# A minibinder against an alpha-galactosidase C-terminal beta sandwich domain-containing protein

The starting design was a 63-residue minibinder that lay against its target with one strand and one helix. The target was an alpha-galactosidase C-terminal beta sandwich domain-containing protein from unclassified Planctomycetota, possibly a single domain of it.

Target sequence: MPGFYPIGLSNARHYEYAGPGHWNDPDYILIGYVGNARDQKKPGEPTKLTPNEQYSYMSMWCLMAAPLFFSGDMRFLDDFTLNVLCNAEVIDVDQDPLGKQAKPLVQDDQNLIMAKPLADGSIAVGLFNLAEMPREISVDWSLLGLQGKHRIRDLWRQKDLGTFESRFSTTLPRHGVTMIRLYPVR

Starting binder: MKRFGAFNARTTVEEASETHVRVTIDMFDRRTGRLKQRLIFLNPKEGYSEARADRVIERVAAR

Backbone model:
Amino acid sequence: MPGFYPIGLSNARHYEYAGPGHWNDPDYILIGYVGNARDQKKPGEPTKLTPNEQYSYMSMWCLMAAPLFFSGDMRFLDDFTLNVLCNAEVIDVDQDPLGKQAKPLVQDDQNLIMAKPLADGSIAVGLFNLAEMPREISVDWSLLGLQGKHRIRDLWRQKDLGTFESRFSTTLPRHGVTMIRLYPVR
Amino acid sequence: MKRFGAFNARTTVEEASETHVRVTIDMFDRRTGRLKQRLIFLNPKEGYSEARADRVIERVAAR
């Protein structure tokens, strides 16, 4: 299990209660180009997170509440980093007016499944593979408290996945994430 | 505050140290006035300029 998962979950829980000073702790903003705050003369450096881990980090941040992030230095802001930080469908989950934090419904050494009810009656779900190998991750409607058909949107890919009745499954690579939004079909 | 397509953007610059600035970019939806996105950078002073911030905003607004 990558070390950023415990740090991300801890930071998200404390974010609403933290004072202004937590903005200056670069250790919990690990996307893109990160700075060395202890040595003012040294340049920052690229994050050590893999691409999958950066998507997972951002997904957890948005599911847990309105995260703040530093990208380090504007001179080194590449298109991949913009894709992670600036996906409007993912940010809408973070900024949802219902203001709920996601609950971890499954949390063990291999799996994390988080769900966040949203103001329009939809639910956002993050499915995370914490293992070192590709794995199938699934979620049943019973775990989510849902009944009936739901339309599913893949938020990172900005793509409709169709209508599902009782269960969603996906295969995730090492440290991968799928972030979906489920809308009731009437 | 400057217009960038469908957004108005506000850039706020605060000294963070003798060598660094904290740059906050707020992106507001022009039709609703709602804050859609906030980006916060910790930049070396020599790595910041208004022109660089505007280019970042343009790239964000295009997404």

The binder's fourth strand ran from target Asp92 to the target's Gly72–Met74 loop, while its helix covered target Met74, Leu77, Asp79, Leu82 and Cys86. All structures and effects on binding were computational predictions, not measurements. Each mutant was built on and compared with the template, the best design up to then, and only a better-ranking mutant replaced it.

## The binder's sheet and helix

Binder arginine 22, on the third strand and without a steady target contact, was changed to glutamate. Predicted binding was unchanged, and the template stayed. Glu22 only grazed target Pro20 and Tyr28, probably too peripheral a contact for the charge reversal to matter.

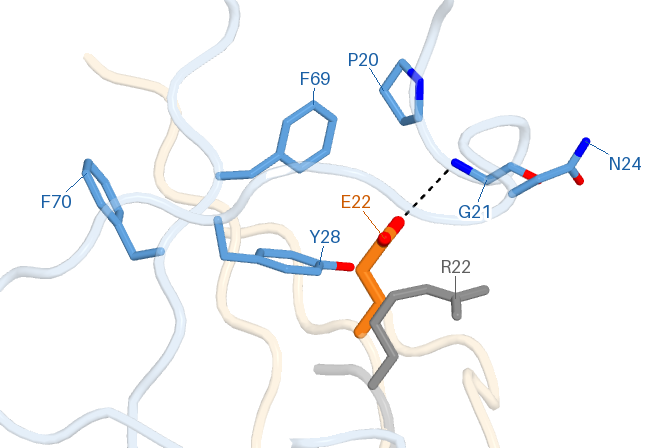
Arginine 22 to glutamate near target Pro20 and Tyr28, with the old side chain gray, the new one orange and target residues blue. Here and below, any dashes link polar atoms that lie close in one sampled model; the text follows the consensus of the predictions, so the two can differ.

The next mutant combined leucine 35 to glutamate, isoleucine 40 to leucine and alanine 53 to methionine. In the binder, Leu35 had brushed target Gln95, Ile40 had skimmed target Leu68–Ser71, and Ala53 had rested against target Met74. It ranked far worse and could not be placed reliably. Crowding of target Met74 by the larger residue at 53 was one possible cause.

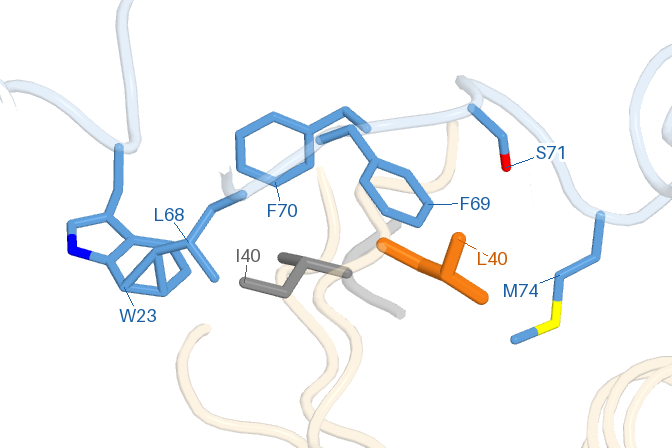
Isoleucine 40 to leucine, overlaid on the template's pose beside target Leu68–Ser71.

Threonine 19 to asparagine, glycine 47 to arginine and valine 56 to alanine came together. The threonine had touched target Gln40, the loop glycine had grazed target Asp73 and Arg75, and the helical valine had covered target Met74 and Leu77. Predicted binding fell sharply, leaving no dependable pose. Lost hydrophobic cover or repulsion from target Arg75 may have contributed.

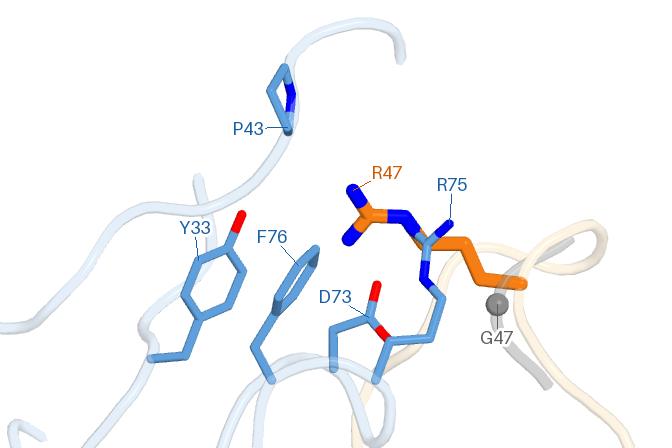
Glycine 47 to arginine, overlaid on the template's pose near target Asp73 and Arg75.

Arginine 38 to alanine was paired with arginine 59 to asparagine. Binder Arg38 had scarcely reached target Leu68, whereas Arg59, on the helix, had a salt bridge to target Asp79, a hydrogen bond to the target's Leu77 backbone and contact with its Leu82. The pair ranked far worse. Its placement was uncertain, but a short, neutral asparagine could not be expected to keep the salt bridge.

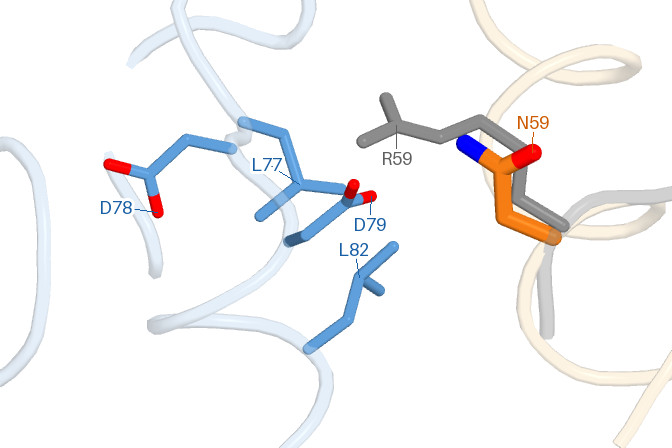
Arginine 59 to asparagine, overlaid on the template's pose near target Leu77, Asp79 and Leu82.

## The fourth strand and the target's Gly72–Met74 loop

Leucine 42 to glutamine and asparagine 43 to arginine altered neighbouring strand positions. The leucine had made a backbone hydrogen bond with target Gly72, and the asparagine had nestled against target Asp73 and Met74, bonding to the latter's backbone. Predicted binding was reduced, and no clear pose emerged. Arginine may have been too long for this close polar fit.

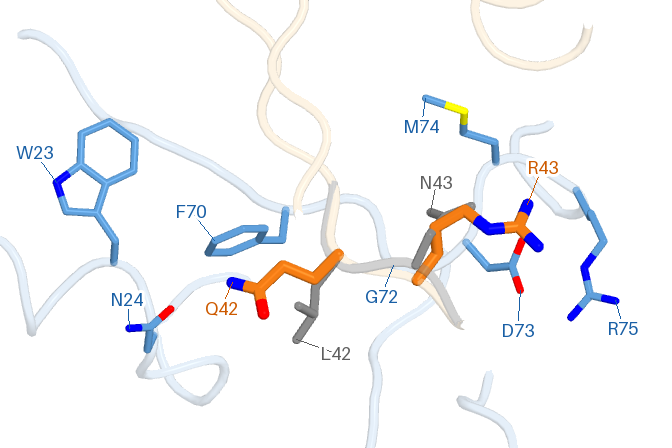
Leucine 42 to glutamine and asparagine 43 to arginine, overlaid on the template's pose along target Gly72–Arg75.

Histidine 20 to glutamine accompanied phenylalanine 41 to threonine. Binder His20 had leaned on target Gln40, and binder Phe41 on target Met74 and Leu77. This mutant ranked far worse, with its position unresolved. Taking a large ring off a hydrophobic patch was a plausible cause, though neither mutation was tested alone.

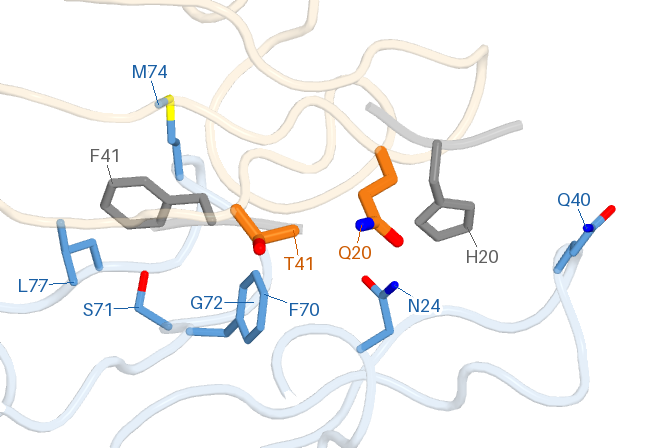
Phenylalanine 41 to threonine and histidine 20 to glutamine, overlaid on the template's pose near target Gln40, Met74 and Leu77.

Leucine 42 to aspartate, by itself, changed the backbone partner of target Gly72. The ranking was about the same, so the mutation was not kept. Binder Asp42 hydrogen-bonded to target Tyr28 and touched target Ala37, while binder Leu39 reached target Phe70. These gains may have offset the lost backbone bond.

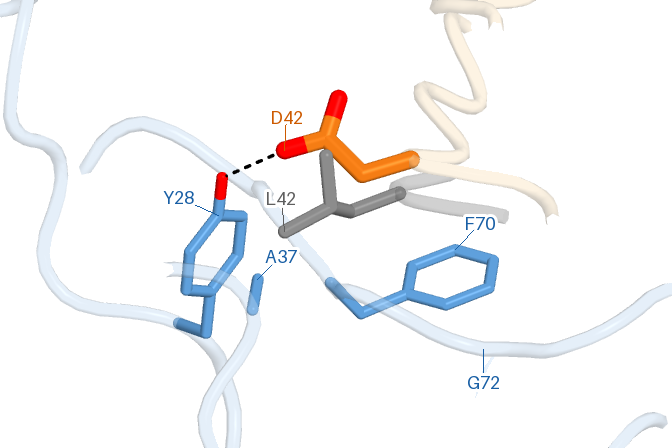
Leucine 42 to aspartate among target Tyr28, Ala37, Phe70 and Gly72.

Isoleucine 40 to valine was joined with asparagine 43 to arginine, at positions that had respectively skimmed target Leu68–Ser71 and bonded to the target's Met74 backbone. Predicted binding was greatly reduced, and the binder found no trustworthy placement. Arg43 had now appeared in two poorer mutants, which cast suspicion on it without clearing the valine.

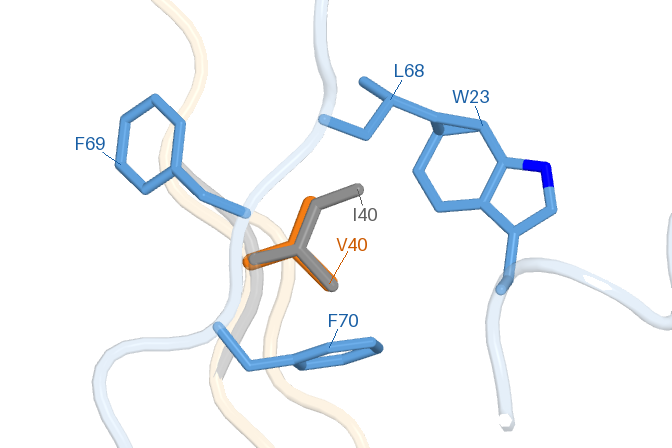
Isoleucine 40 to valine, overlaid on the template's pose near target Trp23 and Leu68–Phe70.

## The binder's C-terminus and strand edge

Arginine 63 to lysine changed the binder's terminal residue, which had held target Asp79 in a salt bridge, bonded to target Asn83 and touched target Leu82. The mutant ranked far better and became the template. The pose shifted, bringing Lys63 against target Gln158. Binder Gln37 gained a hydrogen bond to target Asp92, binder Arg38 a backbone bond to target Gln95, and binder Leu39 contact with target Phe70, while some contacts with target Met74, Leu77 and Cys86 were lost. The benefit probably came from this reseating more than from lysine's own contact.

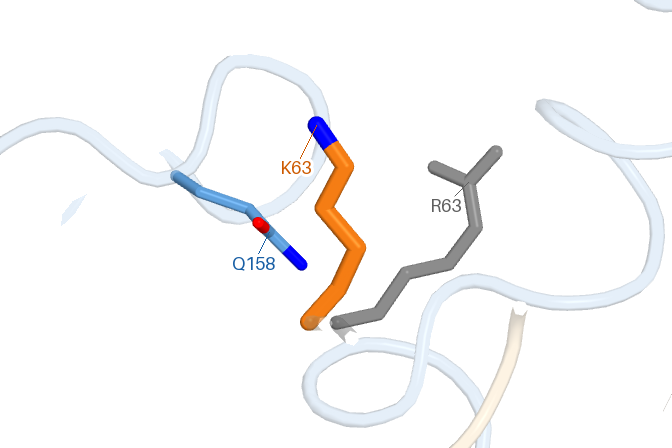
Arginine 63 to lysine beside target Gln158, with the earlier binder overlaid on the mutant's pose.

Arginine 22 to glutamate, glutamine 37 to tyrosine and lysine 63 to arginine followed. The arginine had grazed target Trp23 and Asn24, the glutamine had engaged target Ile91 and Asp92, and the lysine had touched target Gln158. The combination ranked worse. The pose moved again: binder Arg63 returned to target Asp79, Glu22 bonded to target Tyr28, and Tyr37 to the target's Cys86 backbone. Losing the strand's backbone bonds to target Leu68 and Gln95 probably outweighed these gains.

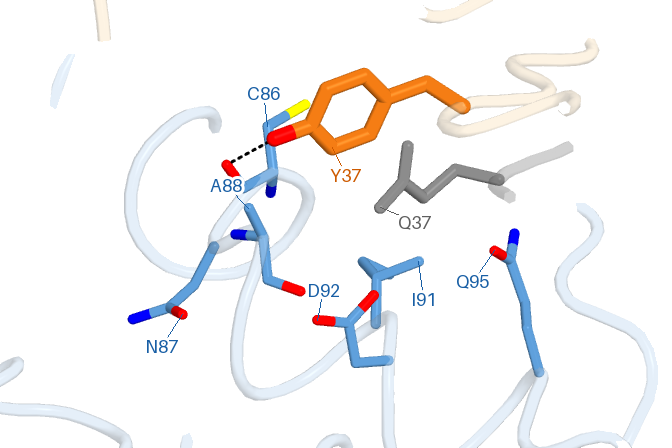
Glutamine 37 to tyrosine near target Cys86, Ala88, Ile91 and Asp92.

Isoleucine 40 to threonine replaced a residue that now touched target Trp23 and Phe69 and paired its backbone with target Leu68 and Phe70. Predicted binding held level, and the template was retained. Threonine lost the Trp23 contact but kept the rest, suggesting that backbone pairing mattered more here than a fully hydrophobic side chain.

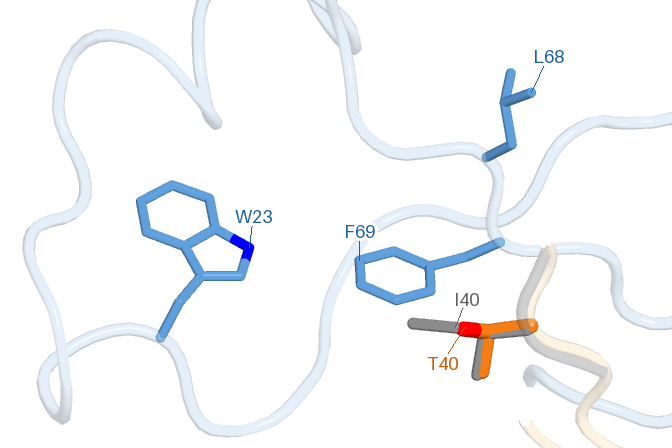
Isoleucine 40 to threonine beside target Trp23, Leu68 and Phe69.

## The helix and the target's Asp79–Cys86 surface

Tyrosine 48 to leucine came with arginine 59 to lysine. The loop tyrosine had lightly touched target Met74, while the arginine had salt-bridged target Asp79 and contacted target Leu82, Asn83 and Cys86. The mutant ranked far worse. Leu48 still grazed the methionine and Lys59 kept the other partners, but the Asp79 bridge vanished, as did one between binder Glu46 and target Arg75. Positive charge alone seemed insufficient at 59, although Leu48 could have shared the blame.

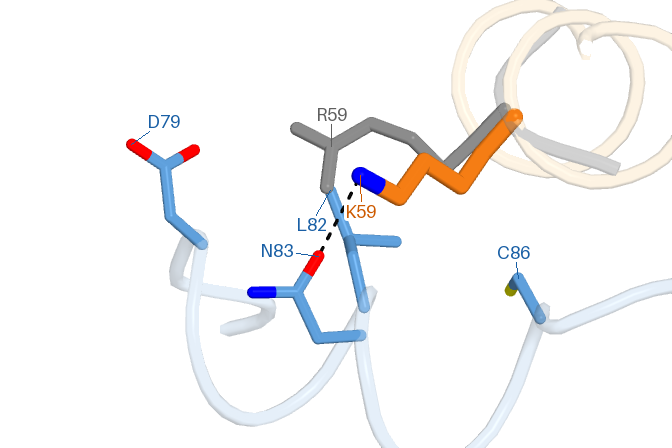
Arginine 59 to lysine facing target Asp79, Leu82, Asn83 and Cys86.

Glutamate 46 to arginine and arginine 59 to leucine replaced the binder's salt-bridge partners for target Arg75 and Asp79. Predicted binding dropped steeply, and the model settled on no reliable arrangement. Both charge pairs were presumably lost, and Arg46 may also have repelled target Arg75.

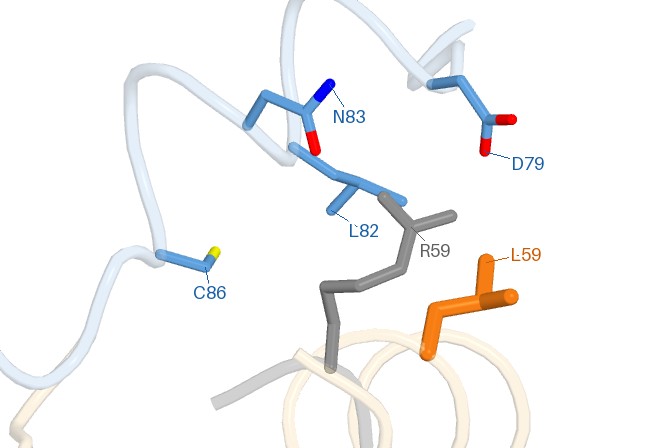
Arginine 59 to leucine with target Asp79, Leu82, Asn83 and Cys86.

Valine 56 to leucine was combined with lysine 63 to phenylalanine. The valine had sat loosely by target Leu77, Leu82 and Cys86, and the lysine against target Gln158. The result ranked worse, even though both new residues touched target Cys86 and Phe63 also reached target Asn87, Ala88 and Gln158. Binder Arg55 lost target Leu82 and binder Val60 lost target Ile91, so the added bulk may have unsettled the helix.

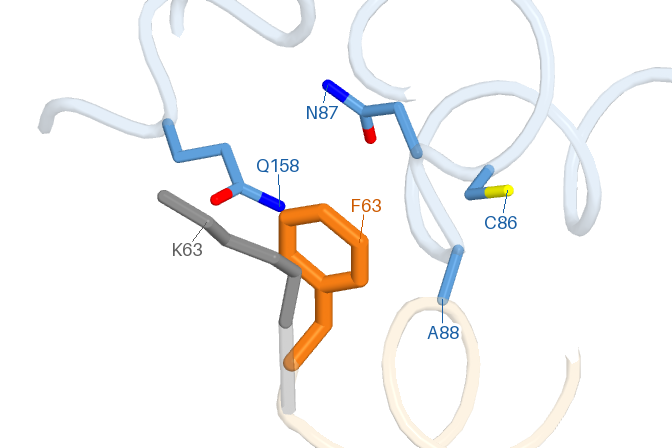
Lysine 63 to phenylalanine near target Cys86, Asn87, Ala88 and Gln158.

## The patches around target Met74 and Ile91

Histidine 20 to glutamine and asparagine 43 to phenylalanine changed residues that had hydrogen-bonded to target Gln40 and the target's Met74 backbone, respectively. Predicted binding was reduced. Gln20 made no lasting contact, and Phe43 lay along target Gly72–Met74 without the hydrogen bond, while binder Val23 and Phe41 lost touch with target Met74. The ring apparently did not make up for these losses.

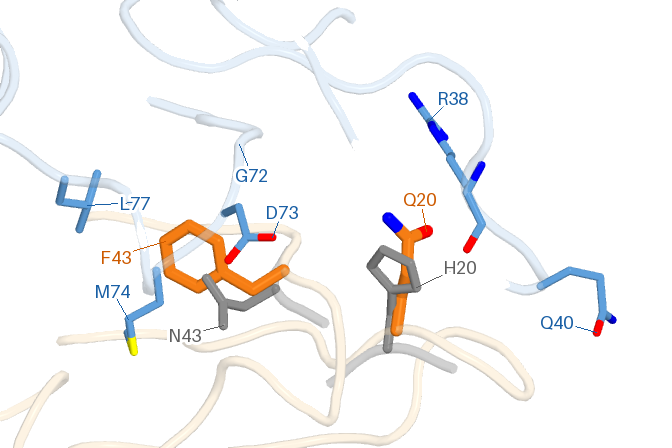
Asparagine 43 to phenylalanine and histidine 20 to glutamine near target Gln40 and Gly72–Met74.

Valine 60 to leucine enlarged a helix residue that had rested on target Cys86 and Ile91. The mutant ranked level with the template and was set aside. Leu60 kept only the cysteine contact, and binder Arg52 drew near the like-charged target Arg75. The position seemed to tolerate either aliphatic residue.

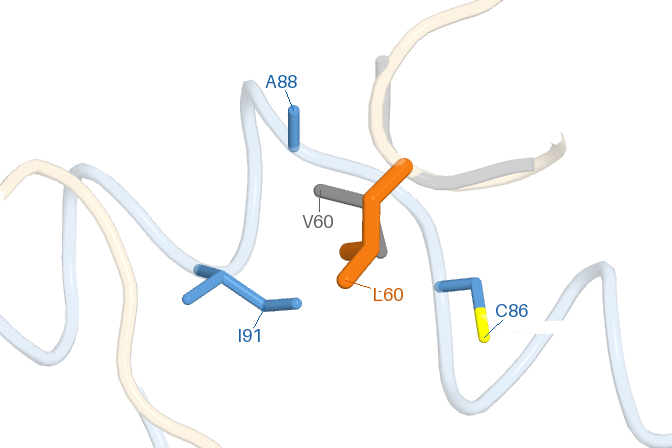
Valine 60 to leucine near target Cys86, Ala88 and Ile91.

Arginine 22 to glutamate, asparagine 43 to threonine and lysine 63 to arginine were made together. The old residues had, in turn, grazed target Trp23 and Asn24, engaged target Asp73 and Met74, and touched target Gln158. Predicted binding improved, and all three mutations entered the template. Binder Thr43 hydrogen-bonded to the backbones of target Gly72 and Met74, Arg63 bonded to target Gln158, and Glu22 brushed target Phe69. Binder Ser17 and Val23 lost contacts with target Gln40 and Met74, respectively. Threonine's compact polar fit was a likely contributor, though it was not isolated.

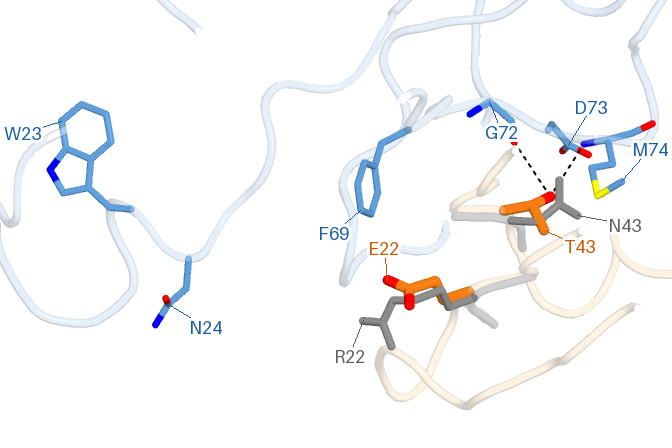
Asparagine 43 to threonine and arginine 22 to glutamate near target Trp23, Phe69 and Gly72–Met74.

Glutamine 37 to tyrosine was paired with isoleucine 40 to threonine. The glutamine had touched target Ile91 and bonded to target Asp92, and the isoleucine had paired with target Leu68–Phe70. The mutant ranked better and became the template. Tyr37 kept the glutamine's contacts and also lay against target Asp92, Thr40 preserved the pairing, and binder Arg55 gained a salt bridge to target Asp79. Since Thr40 alone had been neutral earlier, tyrosine was the likelier contributor, though its presence in a poorer mutant suggested that context mattered.

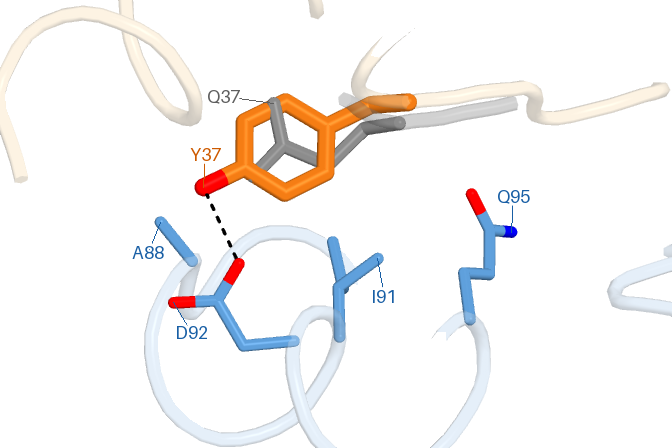
Glutamine 37 to tyrosine beside target Ala88, Ile91, Asp92 and Gln95.

## The whole interface

This last template was the best design overall. It ranked far better than the start, had a confidently predicted interface, and carried Glu22, Tyr37, Thr40 and Thr43, with position 63 back at arginine.

Final binder: MKRFGAFNARTTVEEASETHVEVTIDMFDRRTGRLKYRLTFLTPKEGYSEARADRVIERVAAR

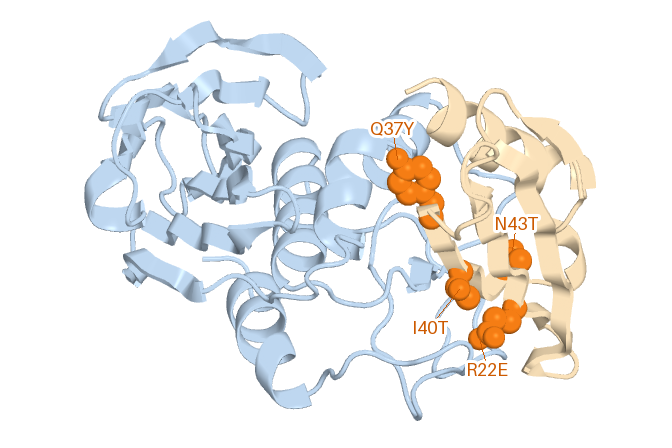
The final complex, with the target pale blue, the binder pale orange and side chains that differ from the start as orange spheres.

The predictions favored a binder strand whose backbone at 40 and 42 paired with target Leu68, Phe70 and Gly72, while hydrophobic Leu39 and Phe41 covered target Phe70, Met74, Leu77 and Ile91. They favored a small hydrogen-bonding residue at binder position 43, and Lys36 and Tyr37 facing target Asp92. On the binder's helix, Arg55 and Arg59 met target Asp79, with an aliphatic residue at 60 over target Cys86. Either lysine or arginine served at 63, where the pose appeared to matter more than the residue.

The changes to avoid, all inferred from combined mutations, were replacing binder Arg59, shrinking Phe41, putting a long or aromatic residue at 43, and adding bulk along the helix face.